# Mutating a nanobody against a CoA-binding protein

The target is a CoA-binding protein from the FCB group of bacteria, and the sequence shown may be a single domain of it. The site is mostly loops, with some strand and helix, and offers prolines, aromatic rings and charged side chains.

Target: MEIQQAITTFLSAPAFAVAGASKNRSKYGNKILRCYLQNGRTAFPINPGCSDVEGHKCYTSISALPEPIESLSIITSPDVTARVVEEAIKSCVRNIWMQPGATHAGAIQRAEDAGLNVISGGPCVLVVLGYQEEA

The binder is a 116-residue nanobody: QVQLQESGGGLVQAGGSLRLSCAASGNVSSIETMGWYRQAPGKEREFVAGIVRDRIYDADSVKGRFTISRDNAKNTVYLQMNSLKPEDTAVYYCAARLYYNTDPYWGQGTQVTVSS

In silico complex, binder last:
């Protein structure tokens, strides 16, 4: 039951950030942002290469966010995940959700050693929140 | 559609205290987040302390020295700054975000100068 409690804790945050957000609606970085928005949750896209995603200002990094964020979704390549996790450890982030394909074993260990709640290894926020593509 | 007015800045000796205020007006019932940021000359703006819904956050650099609080009846947040250091010298900005936005409203800023 540890994984279900980790998910409940993650989703209890007042706002979320999506590292690896994308303007491309076929990519999971876009779908994850839209998933949070469909569920009435405040979510901030993070991608240094974008100025906006789905009509929301896109931020370059965790430190550039306009408010402290406890829960971070990561949908990046594994090497980028490792760098994002190092930034998250130094911030107010307490919960990390690495989507399938974004997993980095060293980053998981690093985050857990720093006391963060880490979700990885299969769970997908789109399934948990019931994402609807055409909603 | 939210305006923010900071006050309480000034010149203070190291080790001293100041209390900043940020009064919000306009569509205040929609405010979800209020907080304080600061920008020293030649540096990027950085987070100091904030309230997101009912949760309080502060930056490591001010932990134990600065306290954020809120008076909901006056739509005002305060930043009590104790044990001030010269490196706290900056323009302090108030920010507020409405629950349906991801981009906050900013105040004009108030200067805090800590002399050694």
């Amino acid at each position: 039951m540890e994984i279900q409690q980790a998910i409940t804790t993650f989703l209890s945050a007042p706002a979320f950030a999506v590292a690896g957000a994308s303007k491309n609606r076929s990519k999971y970085g876009n779908k994850i942002l839209r998933c949070y928005l469909q569920n009435g949750r405040t979510a901030f896209p993070i991608n240094p290469g974008c100025s906006d995603v789905e009509g929301h200002k896109c931020y370059t990094s965790i430190s550039a966010l306009p408010e402290p964020i406890e829960s971070l979704s990561i949908i990046t390549s594994p090497d980028v995940t490792a760098r994002v996790v190092e930034e998250a450890i130094k911030s107010c982030v307490r919960n990390i959700w690495m989507q399938p394909g974004a997993t980095h074993a060293g980053a998981i260990q690093r985050a857990e050693d720093a006391g963060l709640n880490v979700i990885s290894g299969g769970p997908c926020v789109l399934v948990v929140l019931g994402y609807q593509e055409e909603a | 559609q939210v305006q923010l007015q900071e006050s309480g800045g000034g010149l203070v000796q190291a080790g001293g205290s100041l209390r900043l205020s940020c009064a919000a007006s306009g569509n205040v019932s929609s405010i979800e987040t209020m907080g304080w940021y600061r920008q020293a000359p030649g540096k990027e703006r950085e987070f100091v302390a904030g309230i997101v819904r009912d949760r309080i956050y502060d930056a490591d650099s001010v932990k134990g020295r600065f306290t954020i609080s809120r008076d909901n009846a006056k739509n005002t947040v305060y930043l009590q700054m104790n044990s001030l250091k010269p490196e706290d010298t900056a323009v302090y900005y108030c920010a507020a975000r409405l629950y349906y936005n991801t981009d906050p409203y900013w105040g004009q800023g108030t200067q805090v100068t800590v002399s050694s």

Numbering is sequential along each chain, rather than by an antibody scheme. All structures and binding outcomes here are computer predictions, not measurements. Each candidate is built on, and compared with, the best design so far, called the template.

## V52->I + Y100->R

Q: The binder's V52, in CDR2, rests on the target's P14 and P68, while Y100, in CDR3, makes no lasting contact. What happens with V52->I + Y100->R?

A: Predicted affinity is about the same, so the template stays. I52 also reaches the target's E67, and R100 grazes its G40, T42 and H56. Meanwhile the binder's framework Y37 loses its hydrogen bond to the backbone of E67. Gains and losses may cancel.

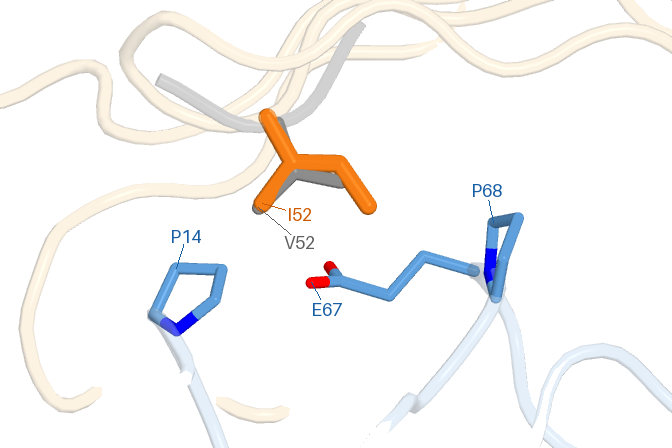
V52->I beside the target's P14, E67 and P68, with the old side chain gray, the new one orange and the target's residues blue. Here and below, any dashes link polar atoms that lie close in one sampled model; the text goes by what most predictions agree on, which may be fewer bonds.

## T33->P + R55->W

Q: The binder's T33, in CDR1, hydrogen-bonds to the target's E67. R55, in CDR2, bonds to the backbone of the target's S12, lies against P14 and forms a salt bridge with E70. How does T33->P + R55->W fare?

A: It is expected to be a far weaker binder, and its placement is too uncertain to read contacts. Tryptophan cannot make the salt bridge, and proline restricts the backbone, so either could be responsible.

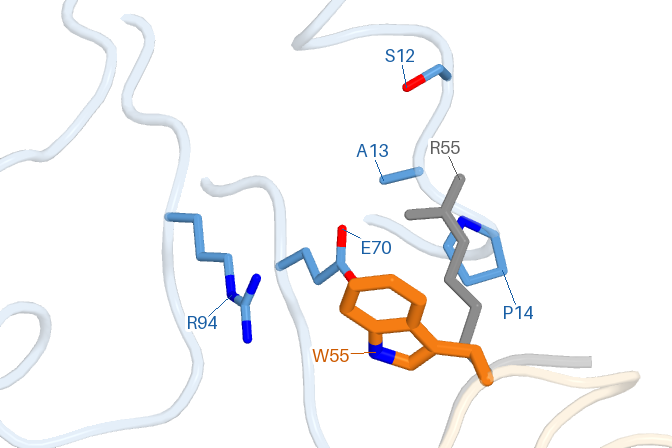
R55->W laid onto the template's pose, near the target's S12, A13, P14, E70 and R94.

## D58->Y + Y100->R

Q: Neither D58, in the binder's CDR2, nor its Y100 holds a steady contact. Does D58->Y + Y100->R matter?

A: Predicted affinity is higher, and this becomes the template. Y58 stays off the target, and R100 only brushes the target's G40 and T42. Such faint contacts do not explain the gain, and neither mutation can be credited alone.

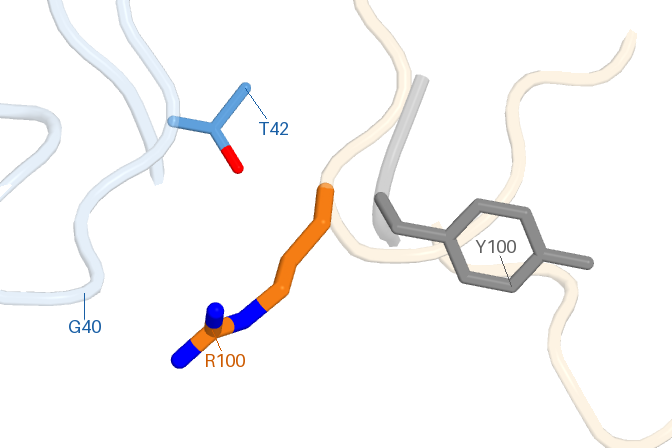
Y100->R with the target's G40 and T42.

## P104->R

Q: The binder's P104, in CDR3, sits against the target's P66. What does P104->R do?

A: It is expected to hurt, and is dropped. R104 still meets P66, and the binder's R97 and R100 gain hydrogen bonds to the target's T42. However, its T33 comes away from E67, and Y37 loses both its packing on P66 and its bond to the E67 backbone. In this setting, the longer side chain seems to disturb its neighbors.

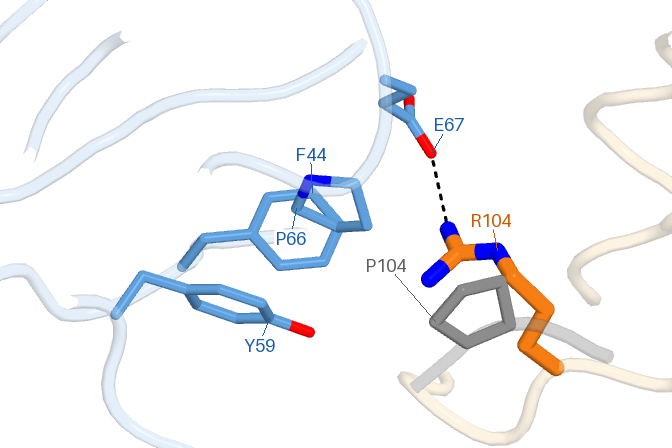
P104->R among the target's F44, Y59, P66 and E67.

## Y57->H + Y99->W

Q: The binder's Y57, in CDR2, covers the target's P68, E70 and C92 and hydrogen-bonds to E70. Y99, in CDR3, skims the target's G40. What follows from Y57->H + Y99->W?

A: Predicted affinity is lower, and the template stands. H57 keeps the tyrosine's contacts, while W99 finds no steady partner. The binder's R53 loses its hydrogen bond to the backbone of the target's P14, and T102 loses its bond to Y59. These distant losses may matter, but either mutation could cause them.

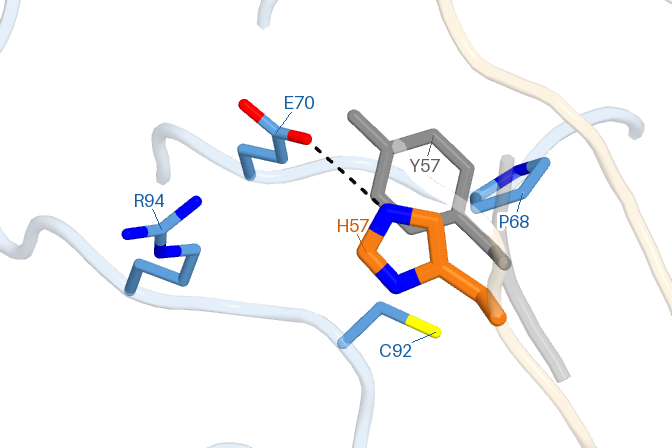
Y57->H with the target's P68, E70, C92 and R94.

## R55->N + T102->K

Q: The binder's R55 pairs with the target's E70 and lies on P14. T102, in CDR3, nestles against the target's F44 and H56, hydrogen-bonding to H56 and, through its backbone, to Y59. What about R55->N + T102->K?

A: Predicted affinity is much lower, and no reliable pose emerges. Asparagine gives up arginine's reach and charge, while lysine may be too long for the threonine's place. The two effects cannot be separated.

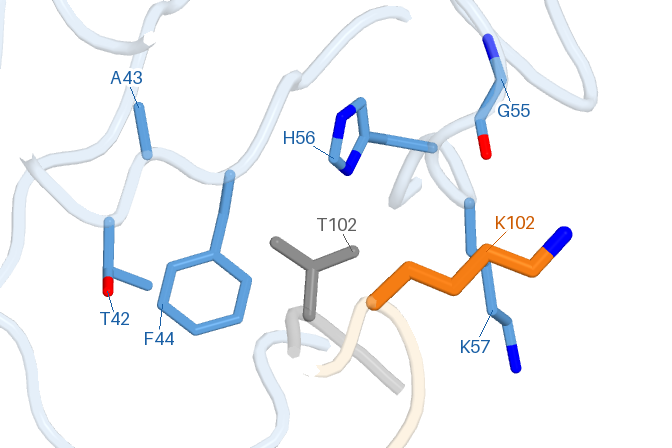
T102->K superimposed on the template's pose, near the target's T42, A43, F44, G55, H56 and K57.

## V52->I

Q: The binder's V52 still touches the target's P14 and P68. What does V52->I do by itself on this template?

A: A weaker binder is expected, so valine stays. I52 touches the same prolines, but the binder's R53 and T102 lose their bonds to the target's P14 and Y59. The extra carbon may nudge the interface out of place, a cost that the earlier pairing with Y100->R does not reveal.

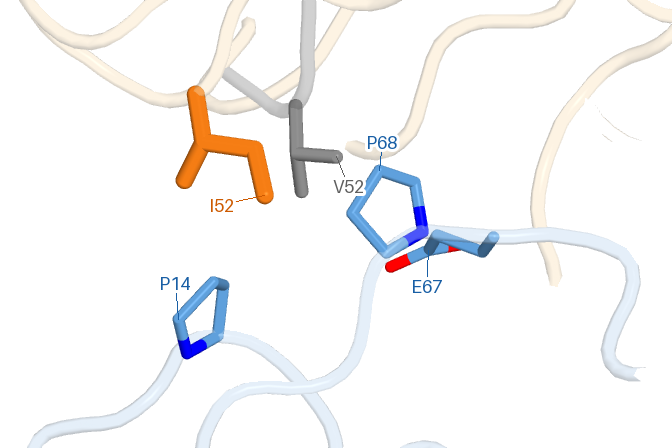
V52->I against the target's P14, E67 and P68.

## T33->A

Q: In this template the binder's T33 leans on the target's E67 without a hydrogen bond. What is the effect of T33->A?

A: It is expected to help, and is carried forward. A33 hardly reaches E67, but the binder's V52 now packs against that glutamate. R55 gains a hydrogen bond to the target's S12 and T102 one to the backbone of K57, although the bonds from R53 to P14 and T102 to H56 disappear. A smaller side chain may let the surrounding loops settle better.

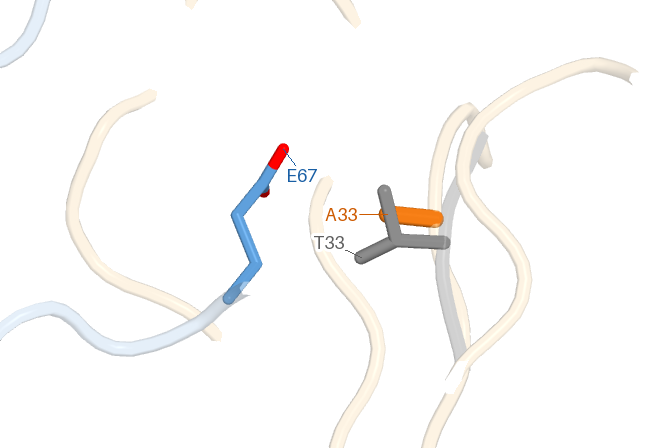
T33->A next to the target's E67.

## V28->I

Q: The binder's V28, in CDR1, has no persistent contact with the target. What comes of V28->I?

A: Predicted affinity is essentially unchanged, and the template is kept. I28 makes no steady contact either, as might be expected of a conservative swap away from the interface.

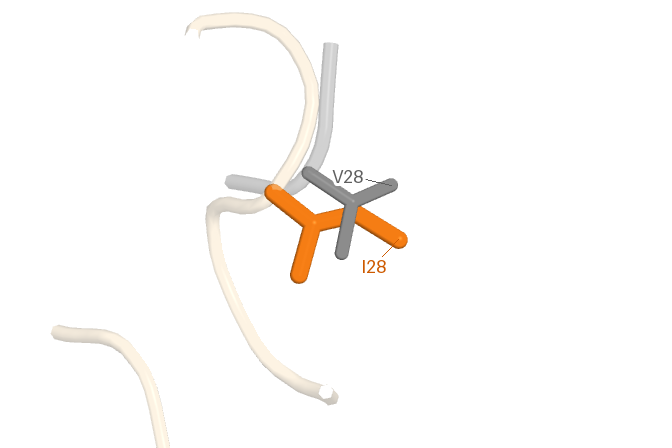
V28->I, with no target residue close enough to draw.

## Y57->I

Q: The binder's Y57 spans the target's P68, E70 and C92, with a hydrogen bond to E70. How does Y57->I compare?

A: This candidate is expected to be a weaker binder and is set aside. I57 retains only P68, and the binder's V52 loses the target's E67 and P68. Isoleucine probably lacks both the reach and the polar tip that suit this patch.

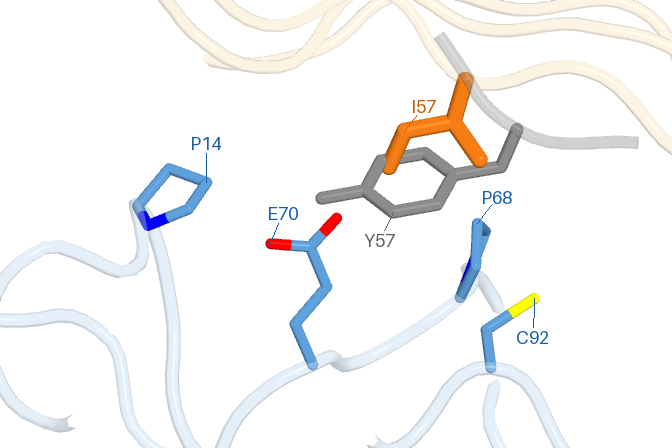
Y57->I with the target's P14, P68, E70 and C92.

## Y57->S + Y99->F

Q: The binder's Y57 has those same contacts, and Y99 now hydrogen-bonds to the backbone of the target's G40. What happens with Y57->S + Y99->F?

A: Predicted affinity is far lower. S57 has no steady contact, and F99 touches G40 without the hydrogen bond. The binder's V52 again leaves the target's E67 and P68, and Y37 loses its bond to E67. Emptying position 57 is a plausible cause, though F99 may contribute.

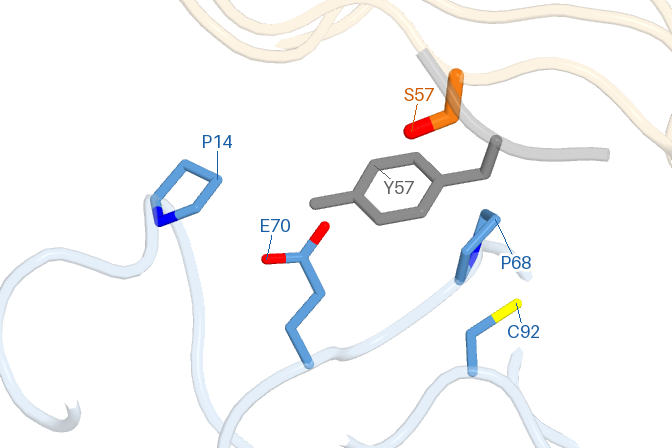
Y57->S near the target's P14, P68, E70 and C92.

## Y57->M + R100->E

Q: Besides Y57 on its patch, the binder has R100 resting on the target's G40, with a backbone hydrogen bond to T42. What does Y57->M + R100->E bring?

A: The pair is expected to hurt, and the template remains. M57 reaches the target's P68, E70 and C92 but makes no hydrogen bond. E100 loses steady contact, and the binder's D103 loses its salt bridge to the target's K57. The missing hydroxyl, the reversed charge or both could be responsible.

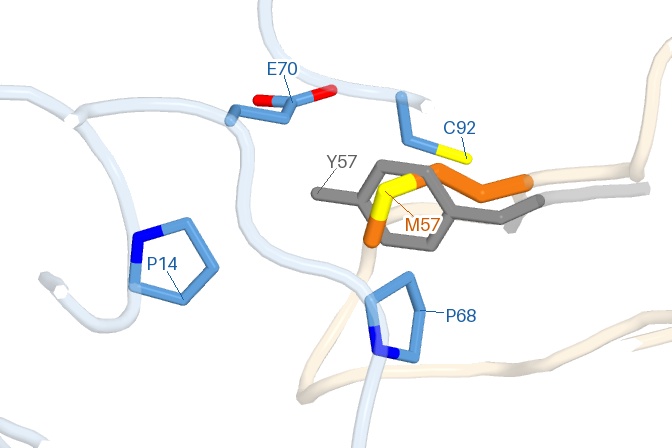
Y57->M with the target's P14, P68, E70 and C92.

## T102->R

Q: The binder's T102 fits against the target's F44 and H56 and hydrogen-bonds to K57 and Y59. What is the result of T102->R?

A: Predicted affinity is lower, so threonine stays. R102 holds no steady contact, and the binder's D103 and R55 lose the salt bridge to the target's K57 and a bond to S12, respectively. As may be true of lysine earlier, a long positive side chain seems ill suited to this spot beside K57.

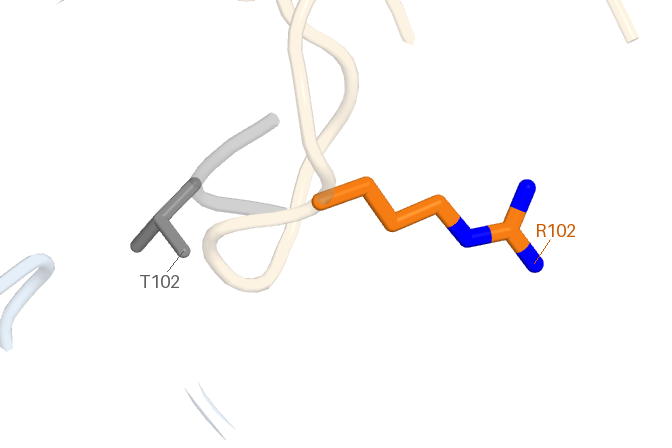
T102->R, with the old binder laid onto the new pose and no target residue close enough to draw.

## Y99->P + P104->R

Q: The binder's Y99 bonds to the backbone of the target's G40, and P104 rests on P66. How does Y99->P + P104->R turn out?

A: It is expected to be a stronger binder and becomes the template. R104 keeps P66 and adds a salt bridge to the target's E67, while P99 just grazes T42. The binder's R97 gains a bond to T42 and R100 reaches L37, although Y37 and V52 give up some contacts. P104->R alone lowers predicted affinity on an earlier template, so context evidently matters. P99 may reshape CDR3, or A33 may leave room near E67.

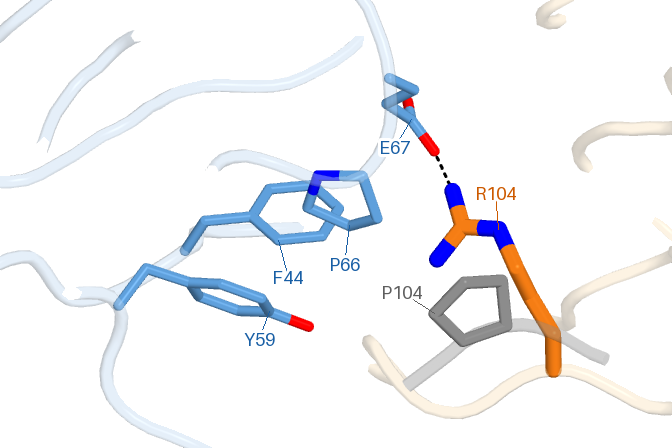
P104->R with the target's F44, Y59, P66 and E67.

## Y57->L

Q: The binder's Y57 now lies on the target's P68 and E70, still hydrogen-bonded to E70. What does Y57->L do?

A: It is expected to hurt, and tyrosine stays. L57 touches only P68, and the binder's R55 and R97 lose a bond to the target's S12 and contact with F44, respectively. Like isoleucine, leucine probably cannot replace a ring that both packs and donates a hydrogen bond.

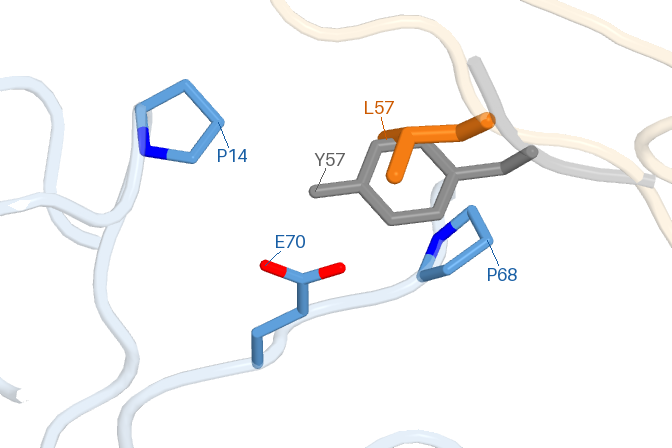
Y57->L beside the target's P14, P68 and E70.

## What this target wants

The best design carries T33->A + D58->Y + Y99->P + Y100->R + P104->R. Its predicted affinity is far higher than the starting design's, and its interface is modelled with confidence.

Final sequence: QVQLQESGGGLVQAGGSLRLSCAASGNVSSIEAMGWYRQAPGKEREFVAGIVRDRIYYADSVKGRFTISRDNAKNTVYLQMNSLKPEDTAVYYCAARLPRNTDRYWGQGTQVTVSS

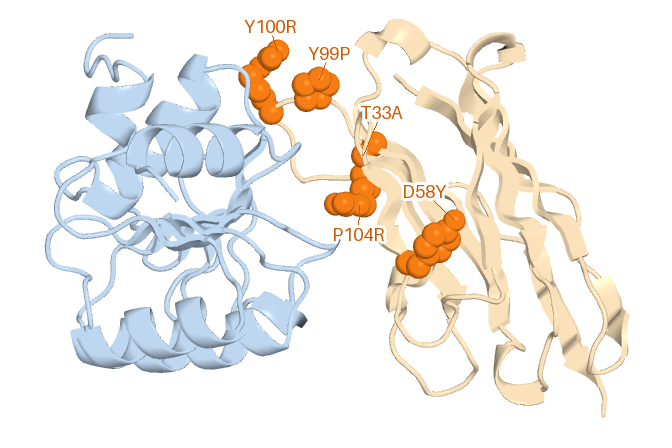
The final complex, with the target pale blue, the binder pale orange and the side chains that differ from the start as orange spheres.

The predictions favor positive side chains facing the target's glutamates: the binder's R55 at E70, and R97 and R104 at E67. R104 is favored only in the company of A33 and P99. They also favor nonpolar packing on the target's prolines, with the binder's V52 and R53 on P14 and F47 on P68. Position 57 suits tyrosine, which lies on P68 and bonds to E70, and every candidate replacing it has lower predicted affinity.

Along the target's strand, the binder's E32, R97 and the backbone of R100 hydrogen-bond to T42, while R97 and a compact T102 pack on F44. A small side chain is favored at binder position 33.

The predictions argue against extra bulk at binder position 52, aliphatic replacements at 57 and long positive side chains at 102. Replacing R55 also looks risky, though it is tested only alongside other mutations.